A phenylalanine sits on a loop just ahead of a beta strand in our target, the SUEL-type lectin domain-containing protein of Dreissena polymorpha. Our 76-residue minibinder lays its third strand along that target strand and rests its second helix against the aromatic ring. Every structure and outcome here is a model's prediction, untested by experiment.

Target: MNCLLFNTKVIFDADIILCEEKSVTLTCSGAKKIQINWAMYGEDQGARHCTKTNTKTVRCHAENVKETVQNLCENRSSCELKASNAVFGDPCQGVYKYLHVKYTCF

Starting binder: LDKEIDSDGNVYLFLRDAKSTDVIAIVRIRDEDGNEIELFITGNALIIPRSALERGLTEEQLEEIIEIFLRMIRRQ

The predicted pose of the binder on its target:
Amino acid sequence: MNCLLFNTKVIFDADIILCEEKSVTLTCSGAKKIQINWAMYGEDQGARHCTKTNTKTVRCHAENVKETVQNLCENRSSCELKASNAVFGDPCQGVYKYLHVKYTCF
Amino acid sequence: LDKEIDSDGNVYLFLRDAKSTDVIAIVRIRDEDGNEIELFITGNALIIPRSALERGLTEEQLEEIIEIFLRMIRRQ
């Protein structure tokens, strides 16, 4: 495959880490679409800024988070996500949590 | 958007009507080599650390992050 005939662009490859109860609109510019590569909702010490008030070390992950985020976002130019138990279920009662999504714009 | 640069070289992009330092989201961007750049979103500002500027954010990357930030704060 020749680079001149198939000039690969740099793909926007990013994480967003969103504190519980906050919302984000993921968006891709330039007619690009969202691909969800990984997601979790819970507490696993990856967002201390969101979860610093937790008094006990708890590690928890909601089930099917990637699939849920994919249903909302995959192959769309934008989507709205809320880091909430209502969307993902509560994997740990009484624990502040976060939504972590890895995605690309292609 | 308004811009301010602090004494350490960090850039703040913000709307003038609100002041918040409470980070509500982190955006990490990866290049082809796996190097990561972190930016921070508060209730009213996008914070671009000096180290992110030195790493060379592309215009395209910055435009996408700014759009995410603007949509987040405009939902209010």

Each step edits the binder and is compared with the baseline, the best design so far. Residues are the binder's unless assigned to the target.

Problem. Ile24 pairs backbones with target Cys19 and lies against target Lys22, while Ile29 touches that phenylalanine, target Phe12. Does I24V/I29L render the binder less effective in the model?

Solution. Yes, far less effective. Both new residues keep their partners, but the binder shifts and Arg30 loses contacts with target Asp13 and Ala14. Leucine branches farther from the backbone than isoleucine and may fit this strand poorly, though either edit could be responsible.

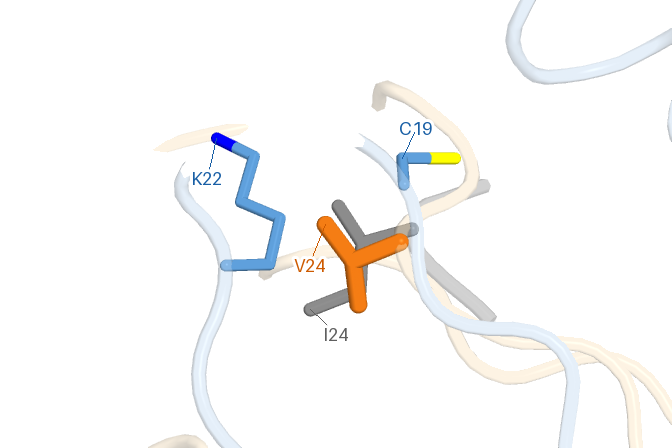
I24V beside target Cys19 and Lys22, with the old side chain gray, the new one orange and target residues blue. These views use one predicted model apiece and draw its polar contacts as dashes; the text counts only contacts that most of the models share.

Problem. Val27 rests on target Ile16, and Arg71, in the helix, on target Thr25. Is the interaction likely to be reinforced by V27I/R71E?

Solution. No, likely undermined. Both contacts survive, while Arg30 loses its hydrogen bond to the backbone of target Ala14. That small change hardly explains the decline.

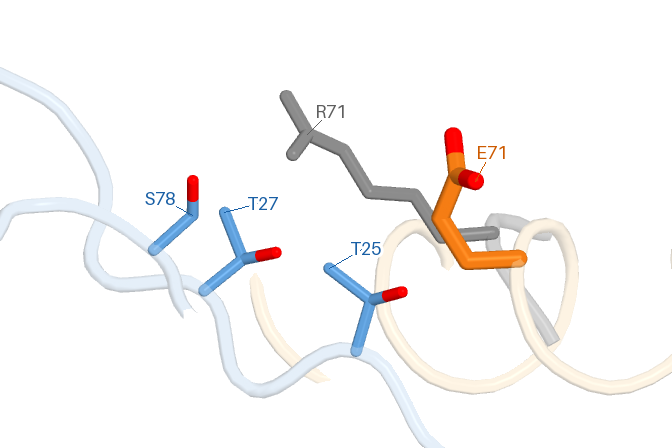
R71E with target Thr25, Thr27 and Ser78.

Problem. Ile24 meets target Cys19 and Lys22, whereas Asp33, in a loop, has no lasting contact. Is predicted binding diminished in the I24V/D33N variant?

Solution. No, it is essentially undiminished, and the baseline stays. Val24 keeps both contacts, and Asn33 adds none. Valine seems sufficient here, which turns suspicion for the first step toward I29L.

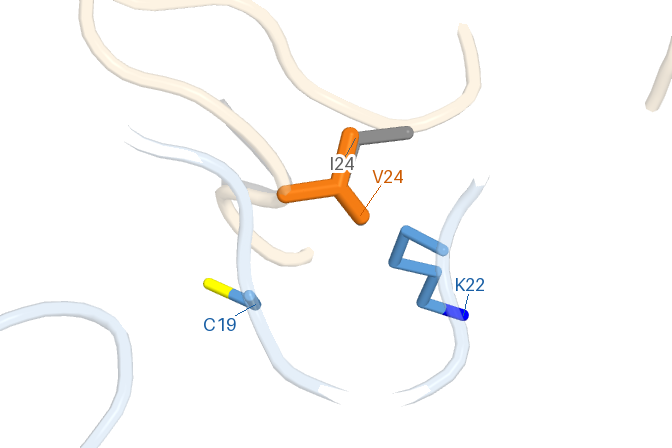
I24V with target Cys19 and Lys22.

Problem. Arg30 forms salt bridges with target Asp13 and Asp15 and hydrogen bonds with the backbone of target Asp13 and Ala14, despite the nearby positive charge of target Lys102. Glu60 forms a salt bridge with target Lys32. Evaluate R30S/E60Q: better predicted binder, worse, or equivalent?

Solution. Worse binder. Ser30 and Gln60 only graze the target, and a new contact between Phe40 and target His49 does not compensate. Removing complementary charges probably costs something, but we cannot divide the loss between the edits.

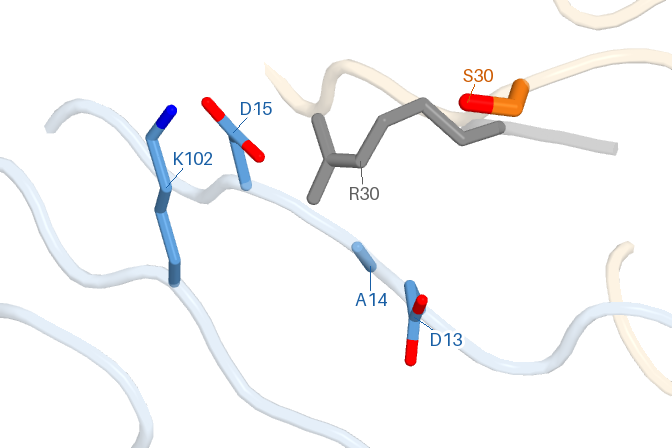
R30S with target Asp13, Ala14, Asp15 and Lys102.

Problem. Ile26 pairs backbones with target Ile17 and leans on it, while Arg30 engages the target's two aspartates. What is the predicted binding consequence of I26V/R30W?

Solution. Decline. Val26 preserves its contacts. Trp30 covers target Asp13, Ala14 and Asp15 without salt bridges or hydrogen bonds, suggesting that bulk is a poor substitute for those polar interactions.

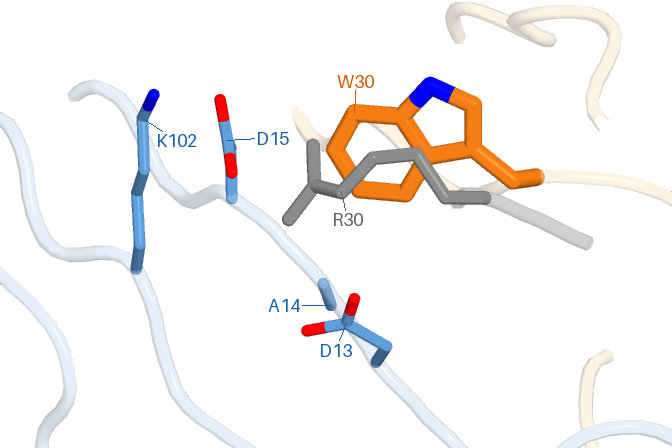
R30W with target Asp13, Ala14, Asp15 and Lys102.

Problem. Consider again Ile24, against target Cys19 and Lys22, and Ile29, against target Phe12. Does I24T/I29L make the modelled binder less effective?

Solution. Yes, less effective. Thr24 holds the same contacts, but Leu29 trades target Phe12 for Ala14. Arg28 and Phe40 gain contacts, while Arg30 loses the same ones as in the first step. The repetition suggests that Leu29 unsettles its neighbour, although it has never been tried alone.

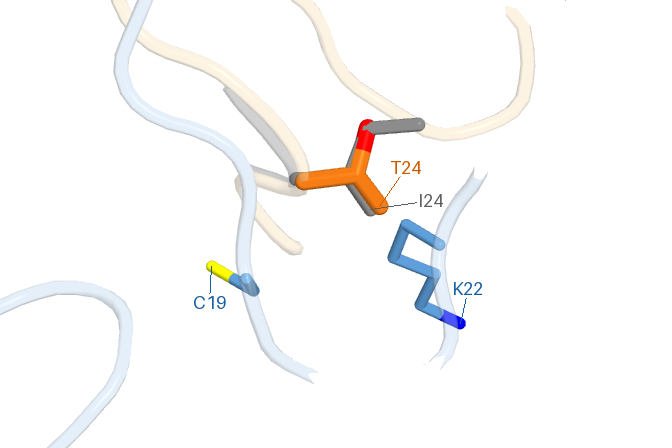
I24T with target Cys19 and Lys22.

Problem. Arg28 lies against target Asp15 and pairs with its backbone, and Glu32 brushes target Val10. Is R28H/E32Q likely to reinforce the interaction?

Solution. No, likely undermined severely. The model finds no reliable placement for the binder, so we have no new contacts to read. A short, rigid ring may fit less well than a flexible chain at position 28, but that is conjecture.

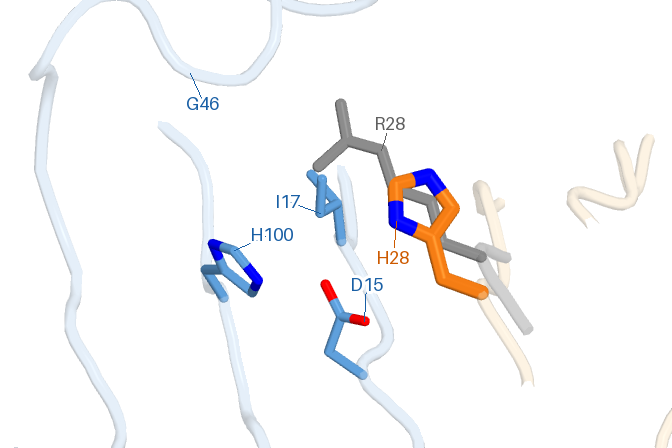
R28H with target Asp15, Ile17, Gly46 and His100.

Problem. Ala25 touches target Leu18, Arg30 the target aspartates, and Arg71 target Thr25. Glu64 lies against target Phe12 and hydrogen bonds to target Ser29. Is computed binding diminished in A25V/R30M/E64L/R71K?

Solution. Yes, greatly diminished. Val25 meets target Ile16 instead, Met30 scarcely reaches target Asp13, and Leu64 keeps target Phe12 but cannot offer a side-chain hydrogen bond. Lys71 gains a bond to target Thr27. The polar losses at 30 and 64 plausibly outweigh it.

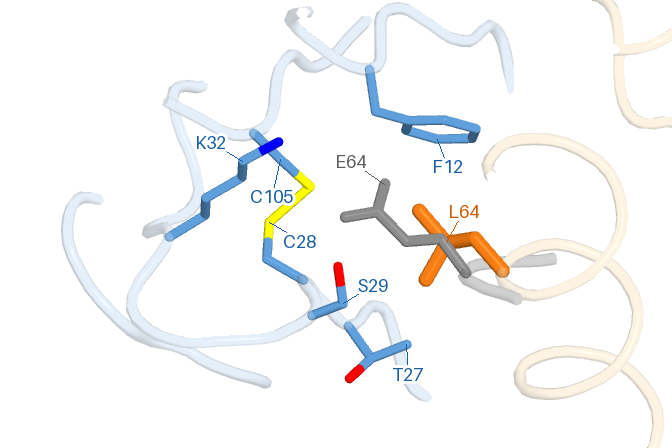
E64L with target Phe12, Thr27, Cys28, Ser29, Lys32 and Cys105.

Problem. Ile26 sits against target Ile17, and Arg30 bridges target Asp13 and Asp15. Is I26Y/R30L predicted to be a better binder, worse, or equivalent?

Solution. A much worse binder. Tyr26 keeps its contacts and reaches target His49, even hydrogen bonding to its backbone, but Leu30 has no stable partner. Losing the arginine's network is a likely cost, and the bulky tyrosine may carry its own.

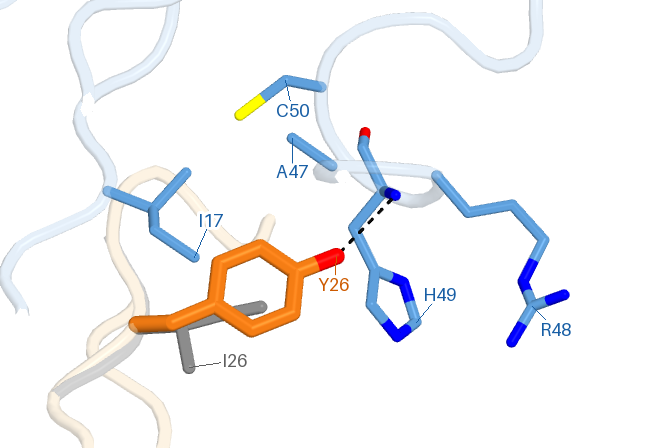
I26Y with target Ile17, Ala47, Arg48, His49 and Cys50.

Problem. Asp22, in the loop before the pairing strand, makes no consistent contact, and Met72 rests on target Val24. Which verdict describes the predicted consequence of D22E/M72H?

Solution. Improvement, and a large one, so both edits enter the baseline. Glu22 forms a salt bridge with target Lys22, presumably because its extra methylene provides the reach. His72 only skims target Ser23. Ile29 gains target Ala14 and Phe40 gains target His49, while Arg30 gives up its backbone hydrogen bonds but keeps its salt bridges. The new charge pair is an appealing explanation, though neither edit is isolated.

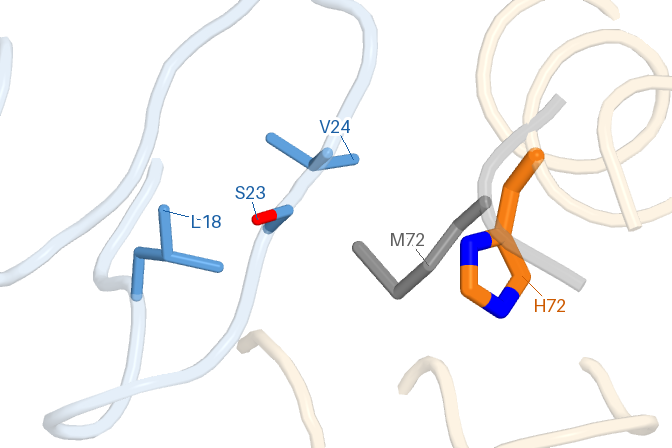
M72H with target Leu18, Ser23 and Val24.

Problem. Ala25 now nestles against target Ile16 and Leu18, with Val27 also on target Ile16. Glu38 and His72 lightly touch target His49 and Ser23, respectively. Does A25S/V27I/E38A/H72V leave the binder less effective in the model?

Solution. Yes, far less effective. Ser25 and Ile27 keep their partners, but Ala38 and Val72 have none. The binder moves, and Ile26 no longer packs against target Ile17. A hydroxyl between hydrophobic side chains may be costly, though the other edits could contribute.

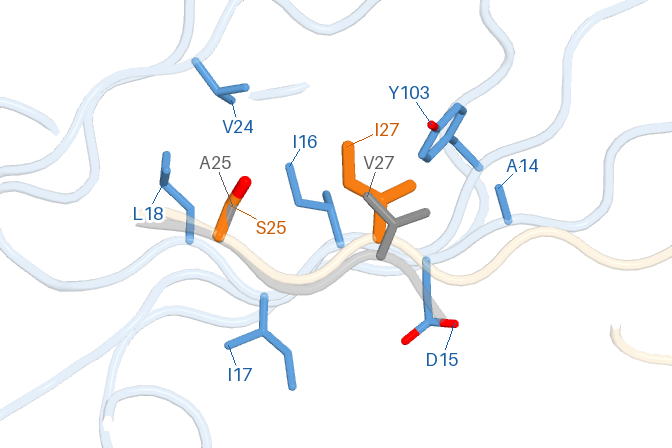
A25S/V27I with target Ala14, Asp15, Ile16, Ile17, Leu18, Val24 and Tyr103.

Problem. Arg28 now has a salt bridge to target Asp15 as well as its backbone pairing, and Arg30 bridges both target aspartates. Glu38 grazes target His49, and Glu63 target Ser29. Is the interaction likely to be reinforced by R28M/R30Q/E38L/E63S?

Solution. No, likely left about as is, and the baseline stands. Met28 keeps the pairing and lies against target Asp15 and Ile17. Gln30 loses contact, while Leu38 and Ser63 remain marginal. These salt bridges therefore appear dispensable here. Perhaps methionine's packing compensates, or Arg30 matters less once its backbone bonds are gone.

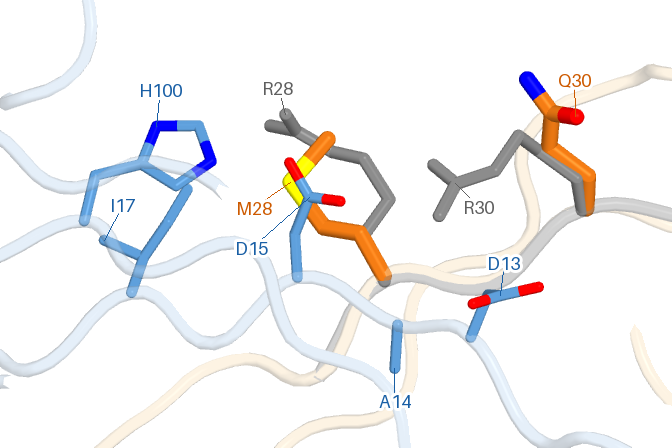
R28M/R30Q with target Asp13, Ala14, Asp15, Ile17 and His100.

Problem. Ala25 faces target Ile16 and Leu18. Arg75 hydrogen bonds to the backbone of target Ser23 and forms a salt bridge with target Glu80. Is binding predicted to diminish with A25R/R75K?

Solution. Yes, sharply, and the model cannot settle on a complex. Lysine preserves the charge at 75, so the likelier trouble is a long, charged arginine in alanine's small hydrophobic space.

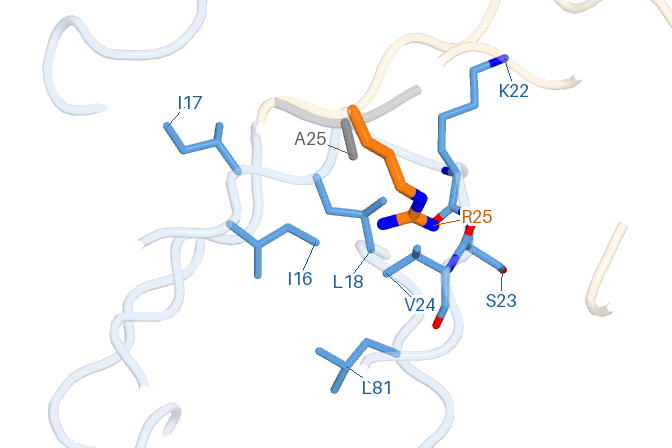
A25R laid onto the baseline's pose, with target Ile16, Ile17, Leu18, Lys22, Ser23, Val24 and Leu81.

Problem. Leu15 has no regular partner. Ile24 meets target Cys19 and Lys22, Val27 meets target Ile16, and Arg71 now only brushes target Thr25, Thr27 and Ser78. Evaluate L15R/I24V/V27I/R71E: is it expected to be better, worse, or equivalent?

Solution. Better binder, and all four edits join the baseline. Arg15 makes no steady contact, Val24 and Ile27 keep theirs, and Glu71 settles on target Thr25. Glu22, Val23 and Arg75 gain packing against target Lys22, Thr51 and Thr25, respectively, suggesting a closer fit. Recall that V27I/R71E hurt the starting design: its effect seems to depend on the surrounding sequence.

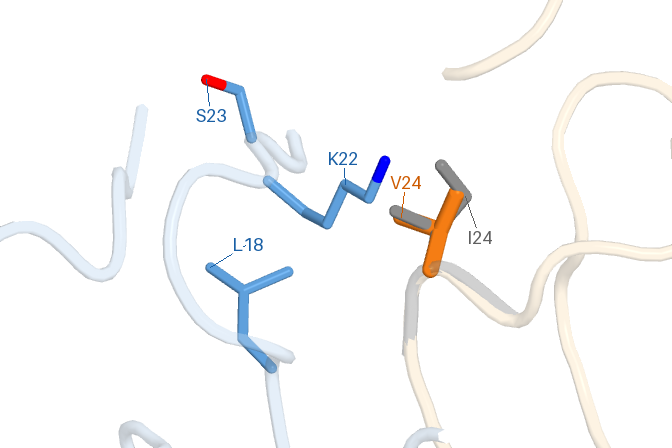
I24V with target Leu18, Lys22 and Ser23.

Problem. Glu22 pairs with target Lys22, Gln61 touches target Phe12, and Glu63 skims target Ser29. Glu64 lies against target Phe12, Cys28, Ser29 and Cys105, with hydrogen bonds to Ser29 and a salt bridge to target Lys32. What does E22W/Q61N/E63K/E64D do to predicted binding?

Solution. Decline. Trp22 forfeits the salt bridge, Asn61 turns to target Lys9, and Lys63 rests on target Ser29. The shorter Asp64 keeps its polar bonds but loses its packing. Ile29 also leaves target Phe12. Uncovering that ring and losing the charge pair probably both count.

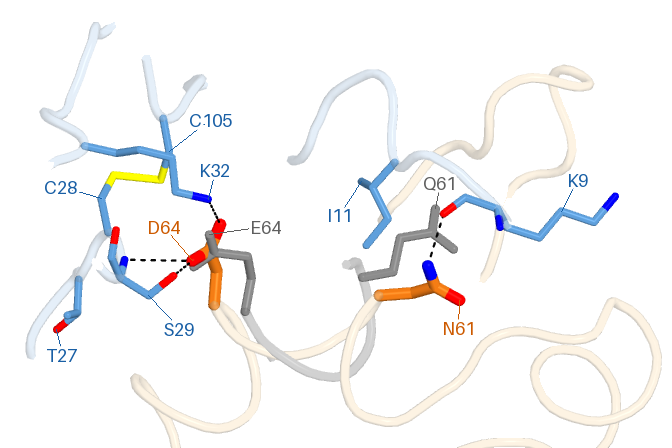
Q61N/E64D with target Lys9, Ile11, Thr27, Cys28, Ser29, Lys32 and Cys105.

Problem. Glu22 holds target Lys22, and Ile68 lightly touches target Val24, Thr25, Thr27 and Tyr103. Does E22P/I68Y render the modelled binder less effective?

Solution. Yes, far less effective, with no dependable binding arrangement. Proline removes the charge and constrains the loop, while tyrosine may crowd the helix against the target. Either could explain the result.

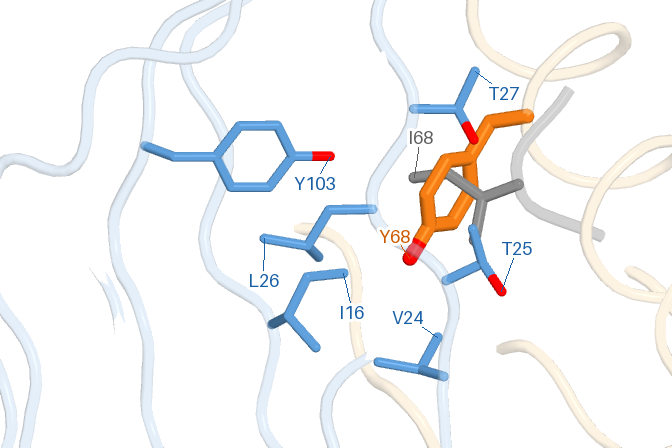
I68Y with target Ile16, Val24, Thr25, Leu26, Thr27 and Tyr103.

The best design is thus the baseline carrying L15R/D22E/I24V/V27I/R71E/M72H. It is predicted to bind far better than the start, and its interface is modelled with confidence.

Final binder: LDKEIDSDGNVYLFRRDAKSTEVVAIIRIRDEDGNEIELFITGNALIIPRSALERGLTEEQLEEIIEIFLEHIRRQ

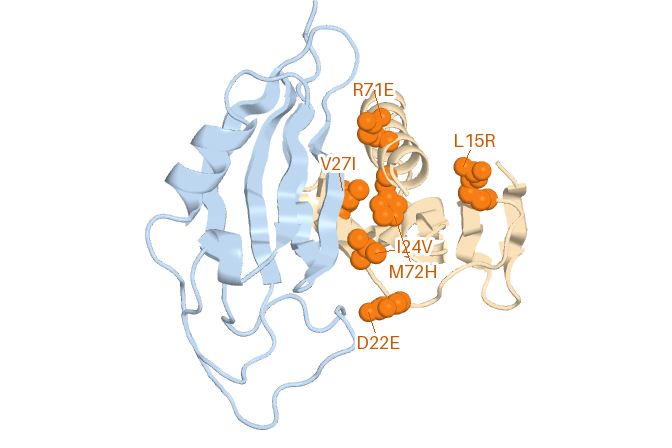
The final complex, with the target pale blue, the binder pale orange and side chains that differ from the start as orange spheres.

What does this target want? The predictions favor a strand whose positions 24, 26 and 28 pair with the backbone of target Cys19, Ile17 and Asp15. Valine or isoleucine serves at 24 and 27, with isoleucine at 26 and a small, nonpolar alanine at 25 facing target Ile16 and Leu18. They favor covering target Phe12 with Ile29, Gln61, Glu64 and Ile65, and glutamate at 22 for target Lys22. Glutamate at 64 combines packing with polar bonds to target Ser29 and Lys32. Arginines at 28 and 30 suit the target's aspartates, though one variant replaces both at no apparent cost.

The predictions disfavor variants with leucine at 29, histidine at 28, larger or polar residues at 25, tyrosine at 26 or 68, or loss of glutamate at 22 or 64. Each of those edits comes with others, so these cautions remain inferences.